User: The target is a DUF6894 family protein from Phyllobacterium.

Target sequence: MPSFRFEFHEGTKNNDITVEFIDHEAALAEAKRAAGKMLVDSAIDPAEWLIRVYNDSEELIGTIFRNDLLNG

Starting antibody Fv, numbered sequentially along each chain: VH: EVQLVESGGGLVQPGGSLRLSCAASGFNLFFNPIHWVRQAPGKGLEWVGAILRFFDSTNYADSVKGRFTISADTSKNTAYLQMNSLRAEDTAVYYCARLESSRRDQWRFYWGQGTLVTVSS VL: DIQMTQSPSSLSASVGDRVTITCRASQVIDKYLAWYQQKPGKAPKLLIYAGSNLQSGVPSRFSGSGSGTDFTLTISSLQPEDFATYYCQQQRSLPVTFGQGTKVEIK

Predicted complex (target, then binder):
């Protein structure tokens, strides 16, 4: 399965995680689901986080913003 | 500043249970994998398992699978290692470690100071 | 599982000596390897990541080399504070695994 790199931003901090998914649609769907769960868990809800998703060629395939999940 | 503080170690009889805590500060454990690694007295390092809360992913070493459970309370920024059916060979210093990765090939582990678990009659 | 074999198990050397520790993986791990220093009663301290990258704050006398299955940690001029046990760790696949350790004693 192809690998996808998830780049987490929370203010000045970031971390990267590489995980395999069947395709980029599956990777983005899971990122949105997991980020939505994070919003329900209010203890870890920094005001200005975002998640960037890259494929194994380092191409940006999607960005998930906190506000995108709040507005639907 | 990144910190990891293990606690909950102690003396326990074989067959007993113990829960270890890994309190994290300076980073959000929801986005950062937390690993548990143990070291028996006078021995080397042995990986126990890991959790990544973001994907609800847990992984365990075969030697502990079915007996140990890793979980996290994101409201407290704390990971837990629940150890059941303890055996003498589980006696070790238990470390928690944060995995920081800027790319797949640049994994860096940052370690706590450890907590001692002694399993003895 | 990927087994890591370190050599030697222990060594004794004088201040100023060049010290070489080797680590061999049972399978190709590319550059997914780290080196740690551990002193008694302390957590492991990262020295080298991704085979050859020096961690910030680690003295330049430490270096790592190798890729594939064979890796080397070198201390170019041994110092008294380098008395410790050194471990390699493969990070290619779970479970992550460690070498058995190399104890470095200062004469």
């Amino acid at each position: 399965m192809p690998s996808f790199r998830f780049e987490f931003h929370e203010g000045t901090k970031n971390n990267d995680i590489t995980v395999e998914f069947i395709d980029h649609e599956a990777a983005l769907a899971e990122a949105k689901r997991a980020a939505g769960k994070m919003l329900v868990d209010s203890a870890i809800d920094p005001a200005e986080w975002l998640i960037r998703v890259y494929n194994d060629s380092e191409e940006l395939i999607g960005t998930i913003f906190r506000n995108d999940l709040l507005n639907g | 500043e990144v910190q990891l503080v293990e606690s909950g170690g102690g003396l326990v009889q074989p067959g007993g249970s113990l829960r270890l805590s890994c309190a994290a500060s300076g980073f959000n454990l929801f986005f950062n994998p937390i690993h548990w690694v143990r070291q028996a007295p006078g021995k080397g390092l042995e990986w126990v398992g890991a959790i990544l809360r973001f994907f609800d992913s847990t992984n365990y070493a075969d030697s502990v699978k079915g007996r140990f459970t890793i979980s996290a309370d994101t409201s407290k920024n704390t990971a837990y290692l629940q150890m059941n059916s303890l055996r003498a060979e589980d006696t070790a210093v238990y470390y928690c470690a944060r995995l920081e990765s800027s790319r797949r090939d640049q994994w860096r582990f940052y370690w706590g100071q450890g907590t001692l678990v002694t399993v003895s009659s | 599982d990927i087994q890591m074999t370190q050599s030697p198990s222990s060594l004794s050397a004088s201040v100023g000596d060049r010290v070489t520790i080797t680590c061999r993986a049972s399978q190709v791990i590319d550059k997914y390897l780290a080196w740690y220093q551990q002193k008694p009663g302390k957590a492991p301290k990262l020295l080298i990541y991704a085979g050859s990258n020096l961690q910030s704050g680690v003295p330049s006398r430490f270096s790592g080399s190798g890729s594939g299955t064979d890796f080397t940690l070198t201390i170019s001029s041994l110092q008294p504070e380098d008395f410790a046990t050194y471990y390699c760790q493969q990070q290619r696949s779970l479970p992550v695994t460690f070498g058995q350790g190399t104890k470095v004693e200062i004469k």

Advisor: None of these binders has been made or tested; all structures and binding effects are predictions.

User: What does heavy-chain E100D do?

Advisor: Computed binding goes down. E100, in CDR-H3, only grazes target N15. The shorter aspartate leaves the complex without a reliable model, so the cause is unclear.

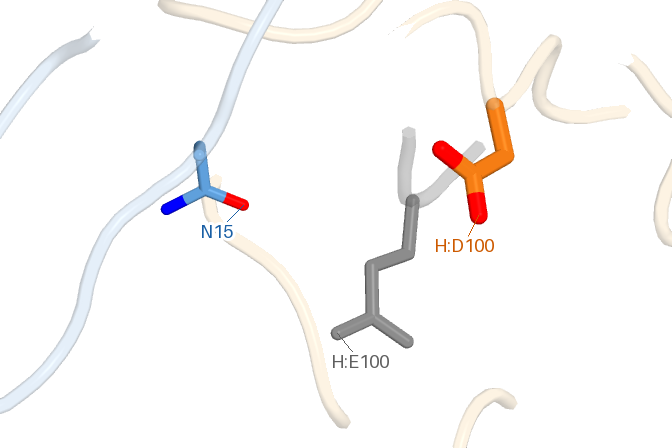
Heavy-chain E100D near target N15, with the old side chain gray, the new one orange and target residues blue. Here and below, any dashes link polar atoms that lie close in one sampled model; only those that persist from model to model count as bonds in the text.

User: What about heavy-chain F54I, F55L and R103L together?

Advisor: This variant is expected to be a weaker binder. In CDR-H2, F54 nestles against target F8, A31, A34 and I51, and F55 against F6, V19, F21 and E30. Heavy-chain R103 forms a salt bridge with target E58. Losing the rings or the charge could matter, but the new placement is uncertain and no substitution is isolated.

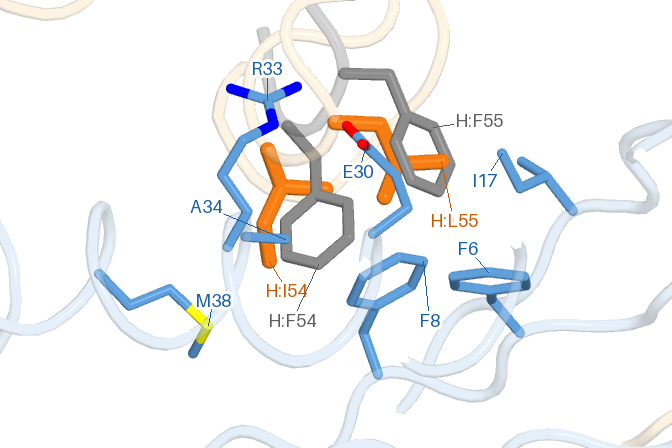
Heavy-chain F54I and F55L with target F6, F8, I17, E30 and A34.

User: And heavy-chain S101H?

Advisor: It is predicted to destabilize the complex. The backbone of S101 hydrogen-bonds to target N15 and D16. A rigid ring may fit poorly there, though the variant yields no dependable structure.

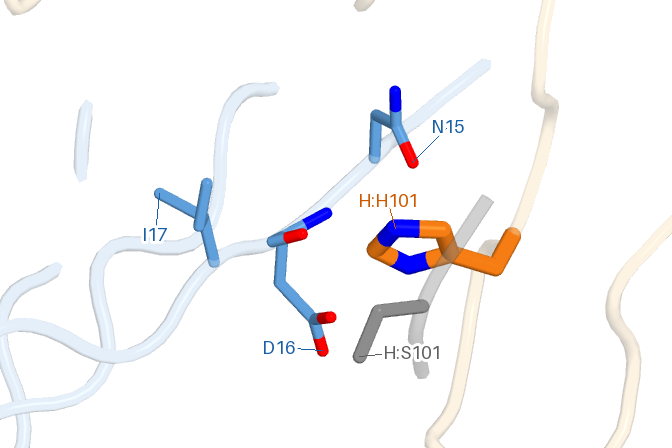
Heavy-chain S101H beside target N15, D16 and I17.

User: How does heavy-chain F31T fare?

Advisor: It is a better predicted binder and becomes the best design so far. This CDR-H1 position keeps its contact with target F8 and its backbone hydrogen bond to N15, but gives up M38. Heavy-chain F54 now reaches target A35 and M38, and F55 reaches A34, suggesting that the smaller threonine lets those rings settle in.

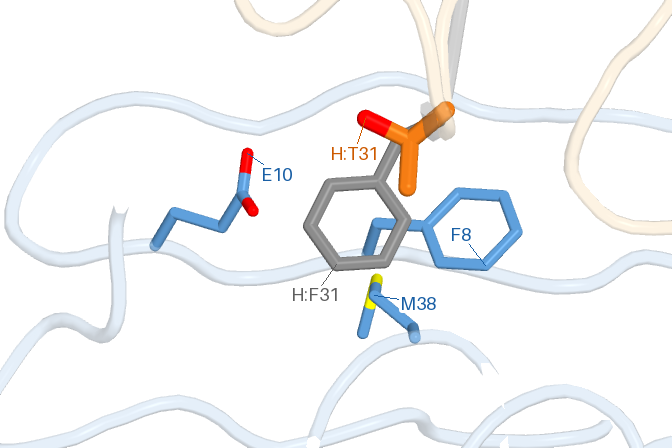
Heavy-chain F31T with target F8, E10 and M38.

User: What happens on adding heavy-chain S101Q?

Advisor: Computed binding goes up, and the substitution is kept. In the F31T design, S101 makes only its backbone bond to target N15. Glutamine retains that, restores the backbone pairing with target D16, lies along D16 and I17, and hydrogen-bonds to T18. Its flexible, polar side chain seems suited to this strand. Heavy-chain R104 also gains hydrogen bonds to target S3 and N55.

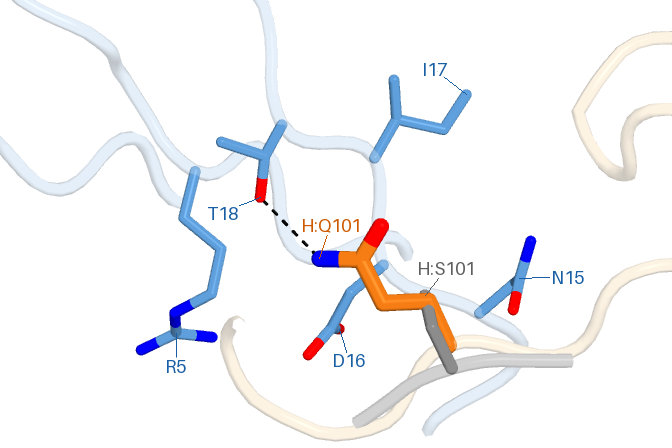
Heavy-chain Q101, replacing serine, with target R5 and N15 through T18.

User: What about heavy-chain F55Y?

Advisor: The variant is expected to be a much weaker binder. F55 sits among target F6, V19, F21, E30 and A34. Tyrosine's hydroxyl may be crowded or lack a partner in this mostly nonpolar patch, but no trustworthy model confirms that.

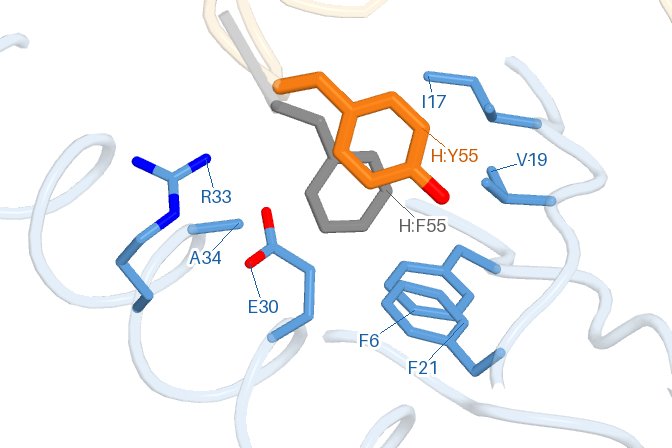
Heavy-chain F55Y amid target F6, V19, F21, E30 and A34.

User: And heavy-chain R104K?

Advisor: Computed binding drops. R104 hydrogen-bonds to target S3 and N55, rests against R5 despite their like charges, and forms a salt bridge with E58. Lysine keeps the charge but makes no lasting contact in this variant, and heavy-chain Q101 loses its bond to target T18.

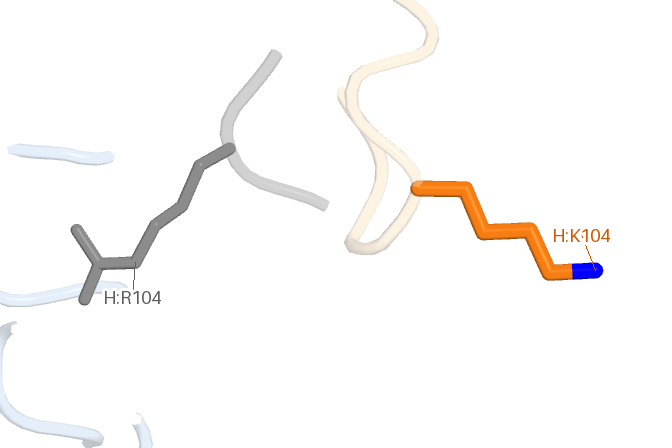
Heavy-chain R104K, with the old binder overlaid on the new pose and no target residue near enough to draw.

User: What if heavy-chain R104K comes with heavy-chain Q106S and light-chain S52T?

Advisor: That is a poorer predicted binder than the best design so far. K104 touches target E58 and hydrogen-bonds to the backbone of target D56, but lacks arginine's wider network, a possible cause. The other two positions make no persistent target contact before or after.

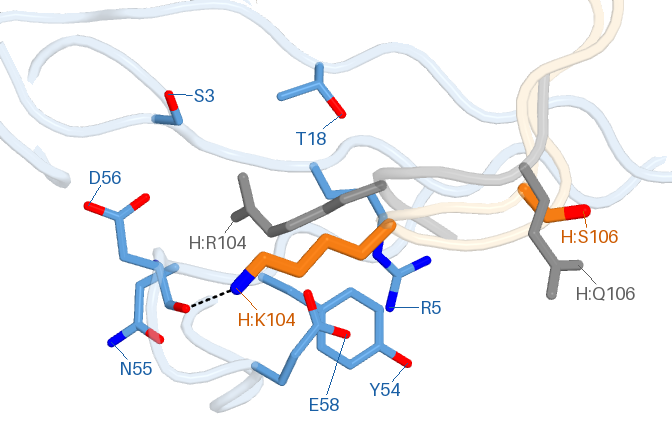
Heavy-chain R104K and Q106S with target S3, R5, N55, D56 and E58.

User: What does heavy-chain L52N do?

Advisor: It is predicted to destabilize the complex. Both leucine and asparagine lie against target I17, which heavy-chain P33 now also touches, so the contacts do not explain the loss.

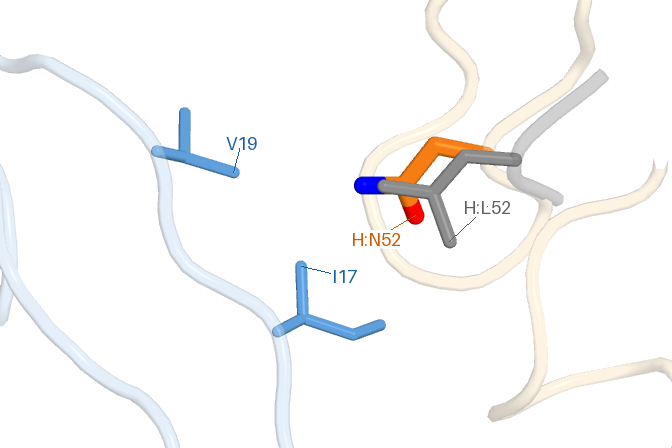
Heavy-chain L52N near target I17 and V19.

User: How about heavy-chain R53K, Q101T and R104G?

Advisor: Together they lower computed binding. K53 loses arginine's salt bridge to target D41 while staying near the like charge of K37. T101 gains hydrogen bonds to target D16 but lets go of I17 and T18, and G104 loses all of arginine's contacts. Any of these could contribute.

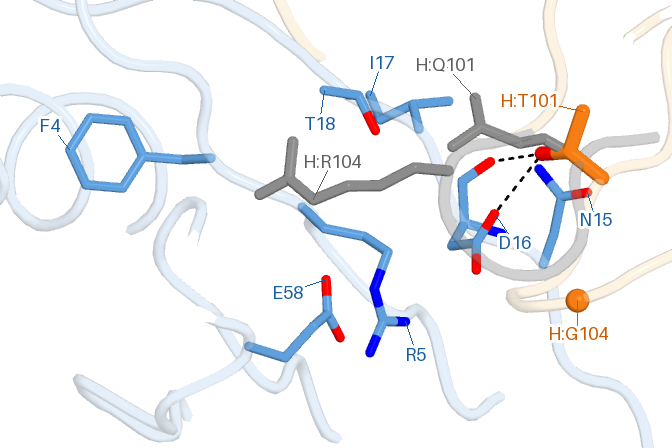
Heavy-chain Q101T and R104G with target R5, D16, I17, T18 and E58.

User: And heavy-chain N32T, S57Q and W107Q?

Advisor: This variant is expected to be a stronger binder, and all three carry forward. T32 gives up asparagine's hydrogen bonds to target N14 and N15, only brushing N15. Q57 newly skims target V19 and F21, while position 107 has no lasting contact either way. Heavy-chain F54 gains target I17 and heavy-chain S102 bonds to target K13, but other hydrogen bonds vanish, leaving the source of the gain unclear.

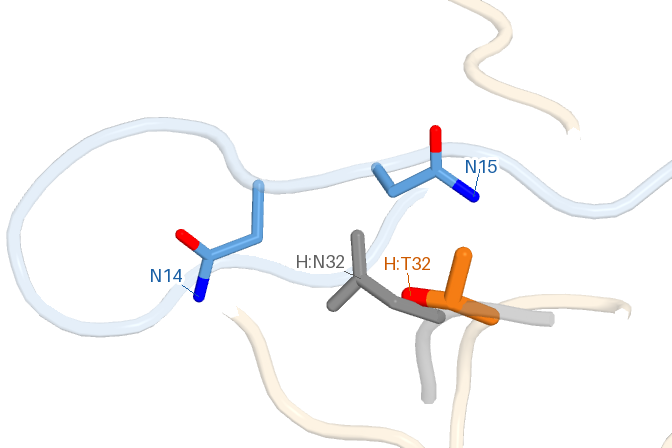
Heavy-chain N32T beside target N14 and N15.

User: What about heavy-chain T32S, R103L and R104K?

Advisor: Computed binding falls. S32 gains a hydrogen bond to target N15, and position 103 touches the target only lightly with either residue. K104 reaches target D56 and E58 but loses arginine's salt bridge and its bonds to S3 and N55, which may outweigh the gain.

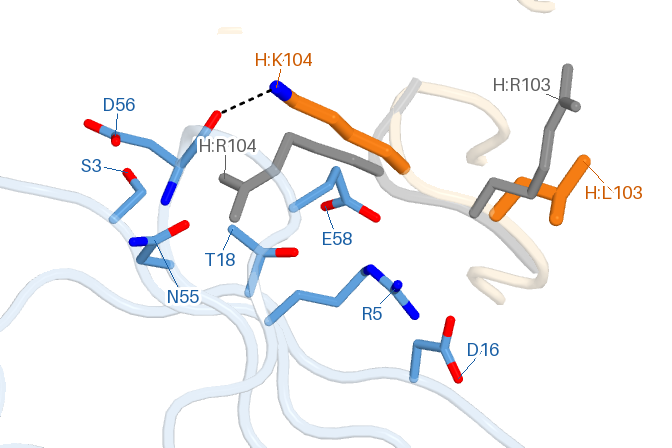
Heavy-chain R103L and R104K with target S3, R5, D16, D56 and E58.

User: What does heavy-chain P33T do?

Advisor: Computed binding is essentially unchanged, so the best design so far stands. Proline only grazes target N15, and threonine makes no regular contact, so little seems to be at stake.

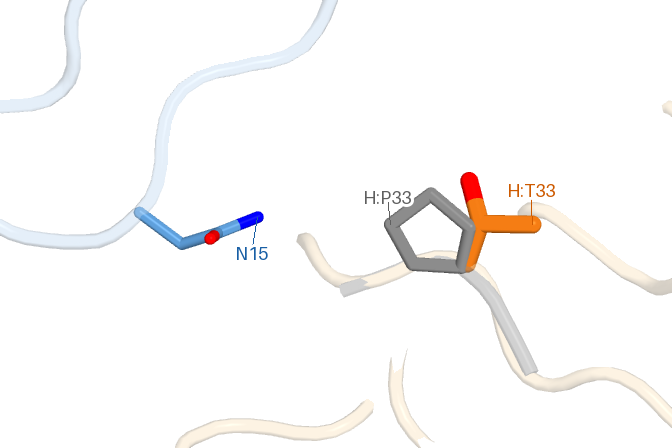
Heavy-chain P33T near target N15.

User: And heavy-chain P33T, L52N and R104K together?

Advisor: The combination is predicted to stabilize the complex and becomes the best design so far. T33 brushes target I17, and N52 keeps leucine's contact with it. K104 trades arginine's network for a salt bridge to target D56, contact with T18 and a backbone hydrogen bond to E58. Heavy-chain N28, T31 and T32 gain contacts with target N15, while Q101 loses its backbone bonds to N15 and D16. None of the three helped alone, so they may depend on each other or on the substitutions already kept.

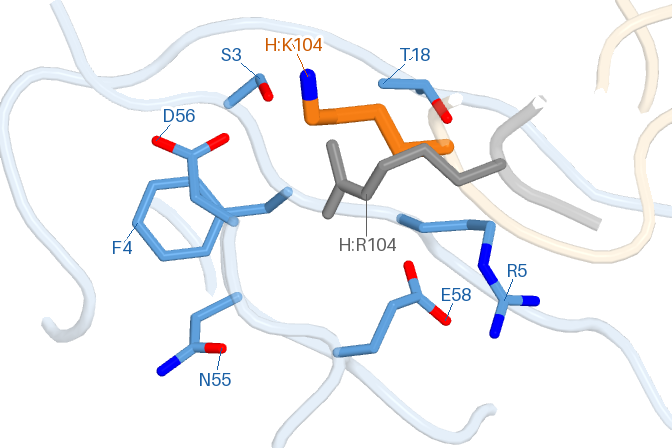
Heavy-chain R104K with target S3, R5, T18, D56 and E58.

User: What about heavy-chain F30V, T32G and R53Q?

Advisor: That variant is a poorer predicted binder. F30 spans target K37, M38 and I44, whereas valine reaches only M38. G32 loosens the contact with target N15, and Q53 loses a backbone hydrogen bond to target K37. Reduced packing is a plausible cause, though the effects cannot be separated.

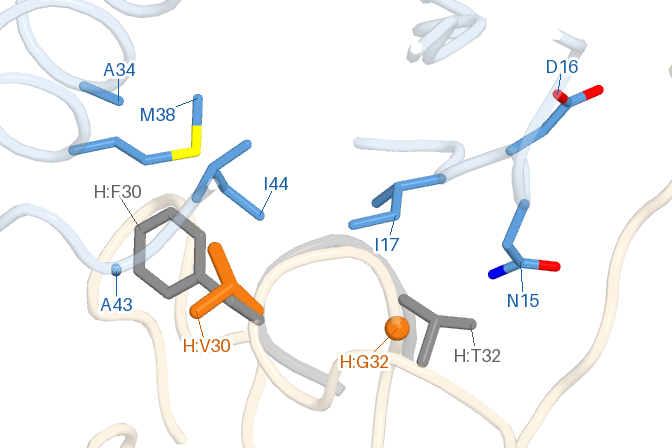
Heavy-chain F30V and T32G with target N15, I17, M38 and I44.

User: Which design is best overall?

Advisor: The one carrying heavy-chain F31T, N32T, P33T, L52N, S57Q, S101Q, R104K and W107Q. It is expected to be a far stronger binder than the start, and its interface is modelled with confidence.

Its sequence: VH: EVQLVESGGGLVQPGGSLRLSCAASGFNLFTTTIHWVRQAPGKGLEWVGAINRFFDQTNYADSVKGRFTISADTSKNTAYLQMNSLRAEDTAVYYCARLEQSRKDQQRFYWGQGTLVTVSS VL: DIQMTQSPSSLSASVGDRVTITCRASQVIDKYLAWYQQKPGKAPKLLIYAGSNLQSGVPSRFSGSGSGTDFTLTISSLQPEDFATYYCQQQRSLPVTFGQGTKVEIK

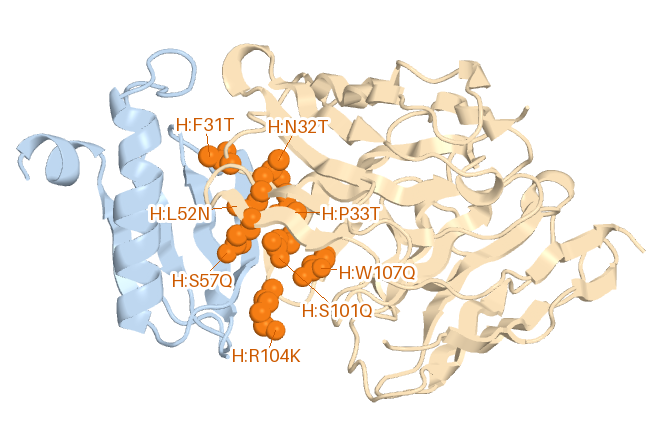
The whole final complex, with the target pale blue, the binder pale orange and side chains that differ from the start as orange spheres.

User: What does this target want from a binder?

Advisor: The predictions favor a heavy-chain interface built around phenylalanines. F54 and F55 cover the largely nonpolar surface of target F6, F8, I17, V19, F21, A31, A34 and I51, while heavy-chain F30 covers target M38 and I44. Nearby, heavy-chain D56 pairs with target K37.

Polar residues suit the target's strand from N14 to T18: a small threonine at heavy-chain 31 and R98 bond to N15, and glutamine at heavy-chain 101 reaches T18. Heavy-chain 104 appears to need a positive charge that can form a salt bridge with target D56 or E58.

The predictions argue against tyrosine at heavy-chain 55, histidine at 101 and aspartate at 100, and less directly against shrinking the phenylalanines at 30, 54 and 55. Heavy-chain L52N and R104K are best avoided singly, since they are favored only together, alongside P33T.